Q: The target is a plasmid stabilization system protein from Gammaproteobacteria.

Target sequence: MNYEFHPAAEAEFLESVGFYDSRVRGLGAAFIAEFERTIELIAQSPGQRPLECAPDIRRAPMHRFPFSLLYRERRAVIQILAVAHDRRRPQYWLGRV

Starting binder: MKSKKEKREELIDKKMKLANILGEKVKAESKKNGGGVPSKELKEAEAEFDKVEDEIIAEYKKL

A: Every structure and outcome here reflects a computed view of the interface, not a laboratory measurement.

Q: With the starting binder as the template, what do M16F and S30W in helix 1 do?

A: Together they are predicted to be strongly deleterious. Binder M16 rests against target R64, F65 and P66, while S30 only grazes target R89 and P90. The mutant cannot be placed reliably, and neither mutation can be singled out.

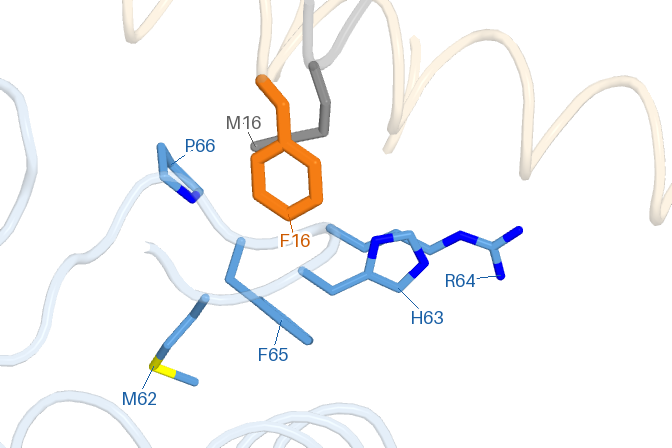
M16F overlaid on the template's pose near target R64, F65 and P66, with the old side chain gray, the new one orange and target residues blue. Throughout, dashed lines are the polar contacts of just the one model drawn; the description keeps to bonds found in a majority of the models.

Q: What about E24Q in helix 1 with D50E in helix 2?

A: This pair is computed to be very unfavorable. Binder E24 and D50 form salt bridges with target R59 and R87, respectively. Neutralizing one acid and lengthening the other may disturb both, though no dependable structure shows it.

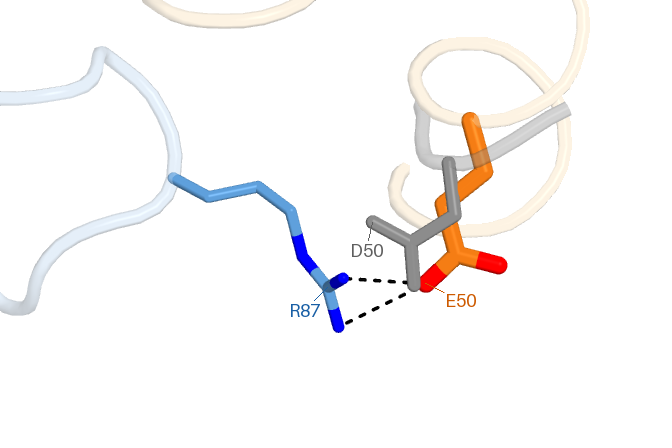
D50E beside target R87.

Q: And E46L alone, in helix 2?

A: It is predicted to destabilize the complex severely. Binder E46 lies against target R87 and pairs with its charge. Leucine cannot form that salt bridge, which this template may need, and the binder's placement becomes uncertain.

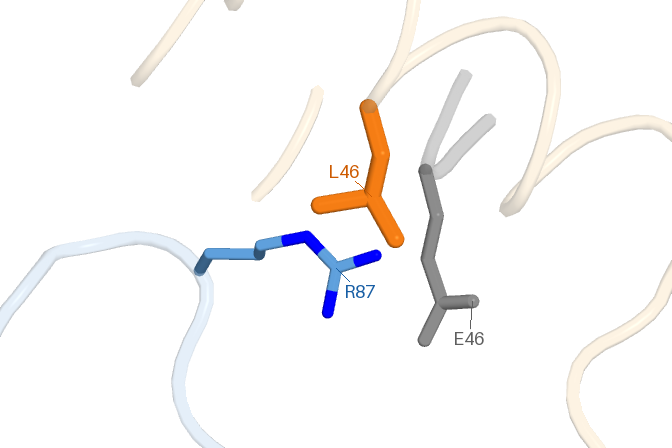
E46L overlaid on the template's pose beside target R87.

Q: How does S30I fare with K61W?

A: The mutant is predicted to be highly damaging. Binder K61, near the end of helix 2, touches target V24. Both mutations add hydrophobic bulk, but without a credible pose, contacts cannot explain the loss.

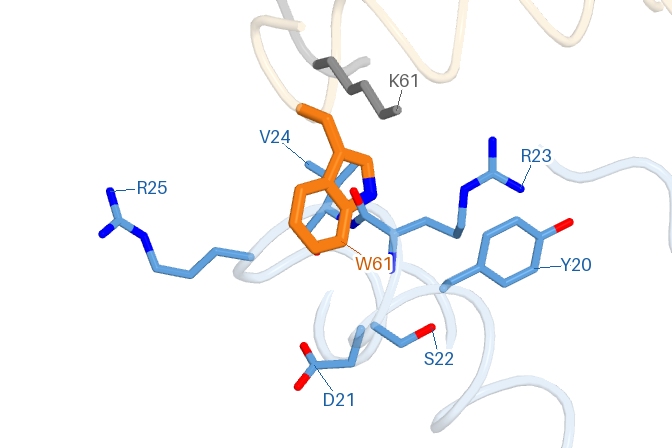
K61W overlaid on the template's pose near target Y20, R23 and V24.

Q: What of E46D and E53M, both in helix 2?

A: They are computed to be strongly unfavorable, leaving the docking unresolved. Binder E53 sits against target P66 and H85, hydrogen bonding to the histidine. Methionine would forfeit that bond, and the shorter D46 may struggle to reach target R87.

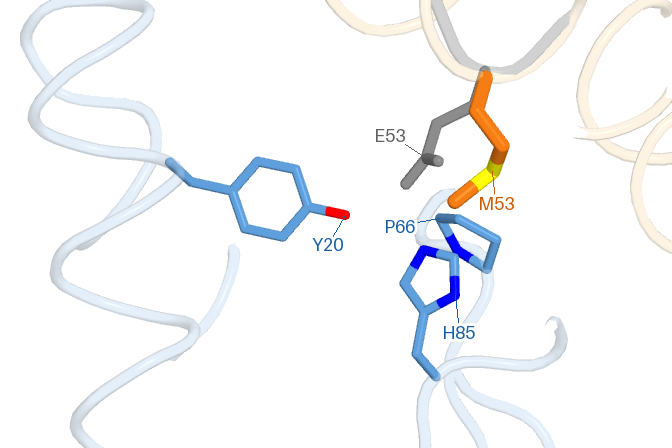
E53M overlaid on the template's pose near target Y20, P66 and H85.

Q: What happens with Y60L, late in helix 2?

A: This mutation is predicted to be severely deleterious. Binder Y60 touches target L27 and hydrogen bonds to the backbone of target R64. Leucine gives no settled pose, suggesting that the ring, its hydroxyl or both matter.

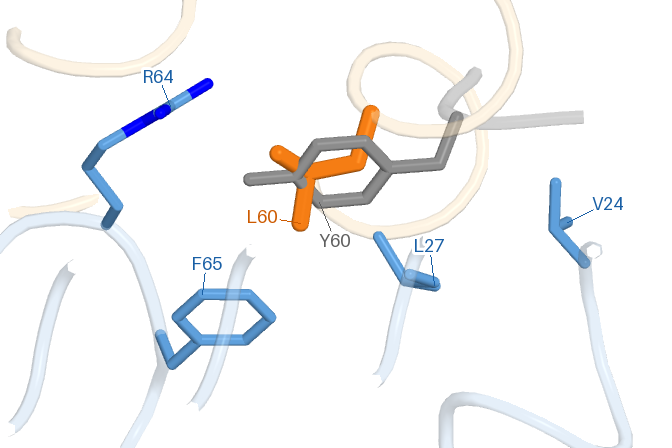
Y60L near target V24, L27, R64 and F65.

Q: And E9D with K61Y?

A: The pair is predicted to destabilize the complex greatly. Binder E9, early in helix 1, leans on target R64. Aspartate shortens its reach, while tyrosine puts a ring where lysine meets target V24. The mutant's contacts are too uncertain to separate these effects.

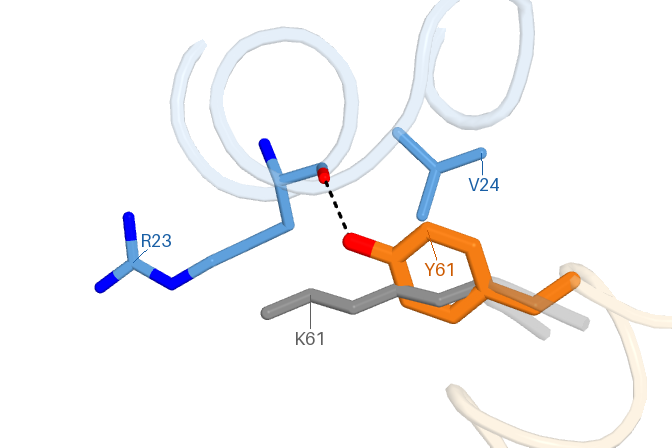
K61Y beside target R23 and V24.

Q: What does M16S do by itself?

A: It is computed to be very unfavorable, with no clear binding arrangement. Small, polar serine probably cannot cover the surface that methionine occupies across target R64, F65 and P66.

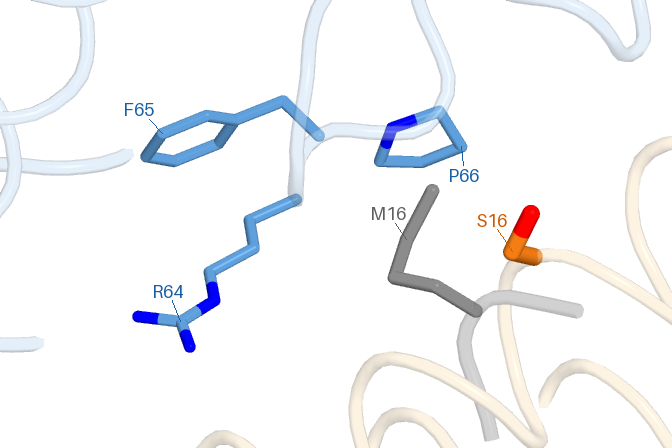
M16S overlaid on the template's pose near target R64, F65 and P66.

Q: How about E9Q and V26E in helix 1?

A: These are predicted to be highly damaging. The binder loses a charge near target R64 and gains one where V26 brushes target R87. An acid near arginine might seem attractive, but no reliable pose emerges, and the cause is unclear.

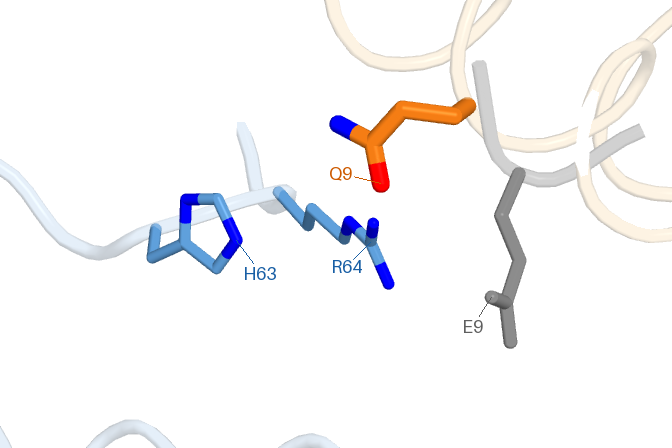
E9Q overlaid on the template's pose near target H63 and R64.

Q: What if E9L accompanies Y60L?

A: That is predicted to be strongly deleterious, with the docking again undefined. Losing tyrosine's bond to the target backbone may be explanation enough, so this says little about leucine at binder position 9.

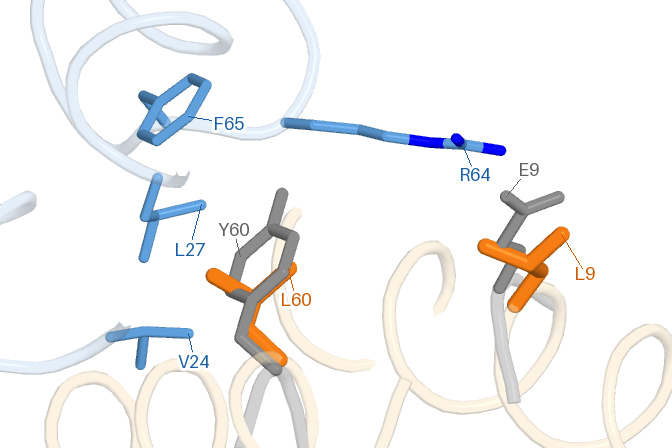
Y60L and E9L overlaid on the template's pose near target L27, R64 and F65.

Q: And D13Y with K27E, in helix 1?

A: The combination is computed to be very unfavorable. Binder D13 forms a salt bridge with target R64, which tyrosine cannot keep. Binder K27 touches target P90 and hydrogen bonds to the backbone of target D86. Glutamate might ease repulsion from nearby target R59, but cannot donate that bond. No trustworthy pose remains.

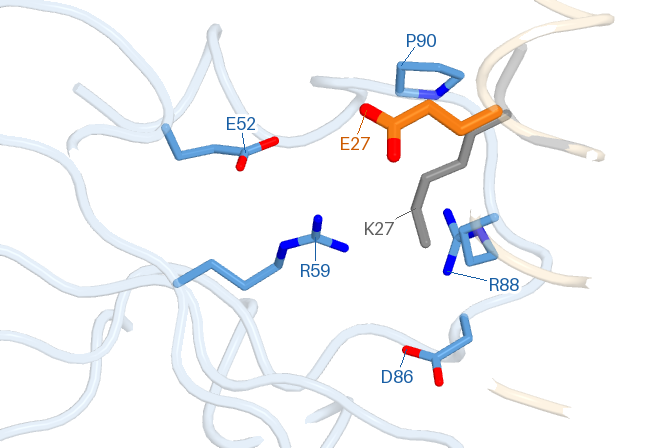
K27E near target E52, R59, D86 and P90.

Q: What comes of E24A with E46D?

A: They are predicted to destabilize the complex severely, so the template is still the starting binder. Alanine removes the acid facing target R59, and aspartate shortens one facing target R87. Weaker charge pairing is plausible, though the new contacts are unresolved.

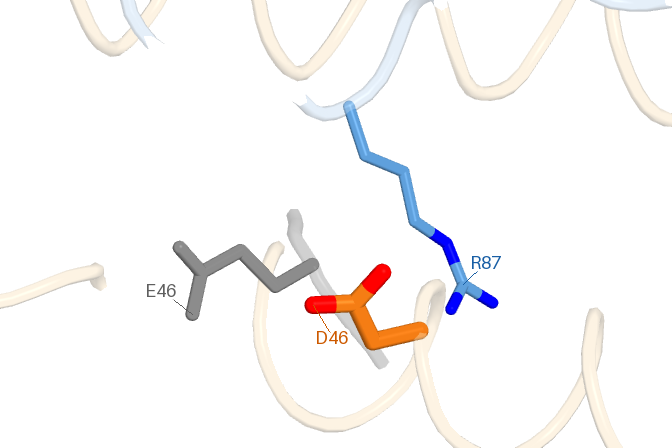
E46D beside target R87.

Q: How do S30W and K31R fare, late in helix 1?

A: They are predicted to be beneficial, and this mutant becomes the template. Where serine hardly reached, binder W30 lies against target R89 and P90 and hydrogen bonds to the backbone of target R87. Binder R31 also meets P90, whereas K31 had no lasting contact. Broader coverage of this loop probably helps, but neither mutation is isolated.

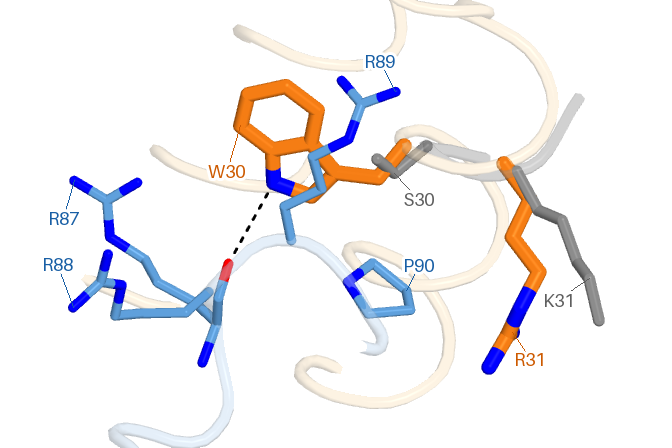
S30W and K31R near target R87, R88, R89 and P90.

Q: What about K27E with E53Y?

A: This mutant is predicted to be highly damaging and has no convincing pose. It reverses the charge beside target D86 and replaces the acid bonded to target H85 with a bulky ring. Either could be responsible.

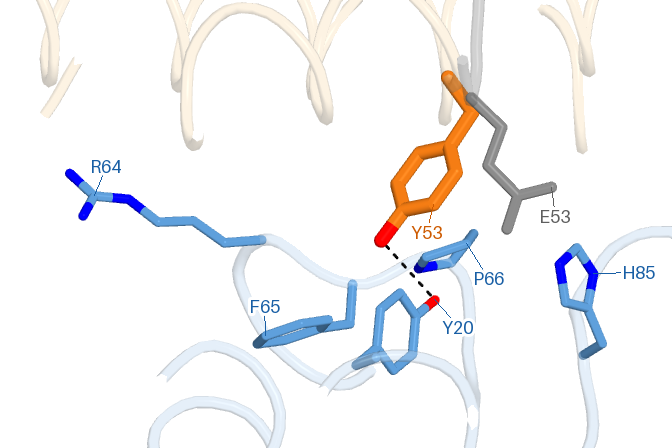
E53Y near target Y20, P66 and H85.

Q: And W30Q with Y60L?

A: The pair is computed to be strongly unfavorable, and its placement is doubtful. Glutamine lacks tryptophan's broad face for target R89 and P90, but Y60L, already damaging alone, could account for the result.

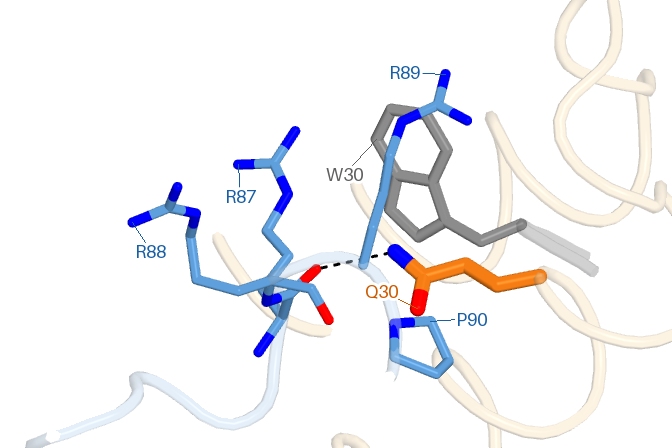
W30Q near target R87, R89 and P90.

Q: What does K27V do alone?

A: It is predicted to be severely deleterious. In this template, binder K27 rests on target D86 and P90. Valine removes the like charge near target R59 yet yields no clear pose, suggesting that length or positive charge matters more than that repulsion.

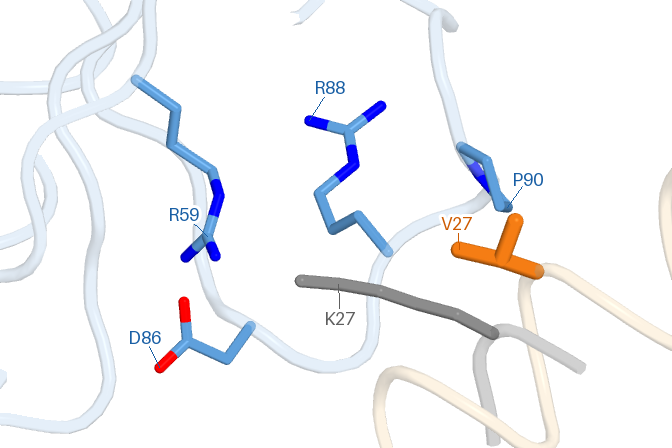
K27V overlaid on the template's pose near target R59, D86 and P90.

Q: How about K27R with E46L?

A: Together they are predicted to stabilize the complex, and both enter the template. Binder R27 keeps the contact with target P90 and lies against target R59 instead of D86, despite the like charge. Binder L46 still touches target R87, without the salt bridge. Elsewhere, binder E24 regains its bridge to target R59 and W30 reaches target R88, while binder D50 and E53 lose packing against target R87 and H85, respectively. Since E46L alone is damaging in the starting binder, R27 or the earlier W30 and R31 probably make it affordable.

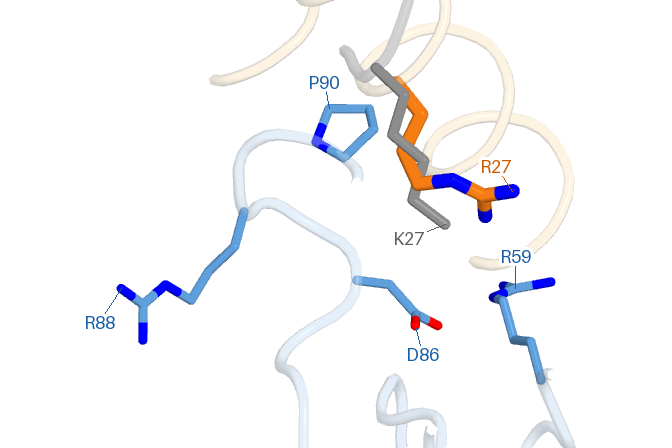
K27R near target R59, D86, R88 and P90.

Q: And A19I, in helix 1?

A: It is predicted to be advantageous and is carried forward. Alanine makes no steady contact, whereas isoleucine reaches target P66. The larger hydrophobic side chain probably fills out the packing that binder M16, F49 and E53 provide around this proline.

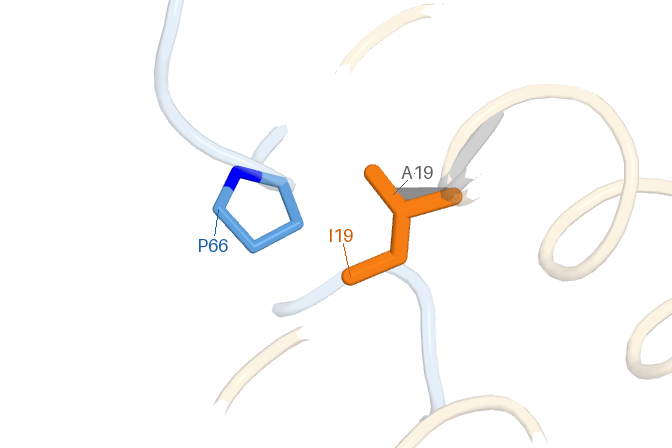
A19I beside target P66.

Q: What do W30K and D50N do?

A: They are computed to be unfavorable, so the template stands. Binder K30 keeps the backbone bond to target R87 and contact with R89, but loses R88 and P90. Binder N50 holds target R87 by a hydrogen bond instead of a salt bridge. Binder E24 and R27 let go of target R59, and R27 loses a salt bridge with target E52. New contacts apparently fail to compensate: binder E9 touches target R64, R27 bonds to the backbone of target D86, and E53 pairs with target R87.

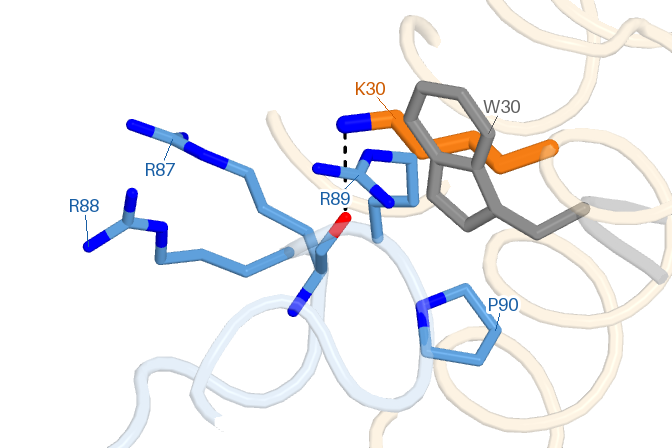
W30K near target R87, R88, R89 and P90.

Q: Which design is best overall?

A: The one carrying A19I, K27R, S30W, K31R and E46L, which is computed to be far more favorable than the start and has a confidently predicted interface.

Its sequence: MKSKKEKREELIDKKMKLINILGEKVRAEWRKNGGGVPSKELKEALAEFDKVEDEIIAEYKKL

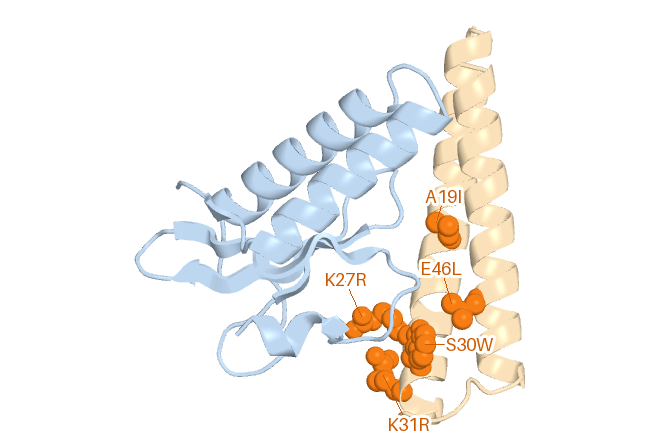
The final complex, with the target pale blue, the binder pale orange and side chains that differ from the start as orange spheres.

Q: What does this target want from a binder?

A: The predictions favor hydrophobic packing around target P66 from binder M16, I19 and F49, with acids at 13, 24 and 50 facing target R64, R59 and R87. They favor covering the target's R87 to P90 loop with tryptophan at 30 and long, basic side chains at 27 and 31, supported by V26 and L46. Along helix 2, binder E53 bonds to target H85, I57 covers target F19 and Y20, Y60 bonds to the backbone of target R64, and K61 meets target V24.

They disfavor serine at 16, valine at 27, leucine at 60, and leucine at 46 in the otherwise unchanged starting binder. Replacing the acids at 13, 24, 50 or 53 also looks risky, though that evidence comes only from paired mutations.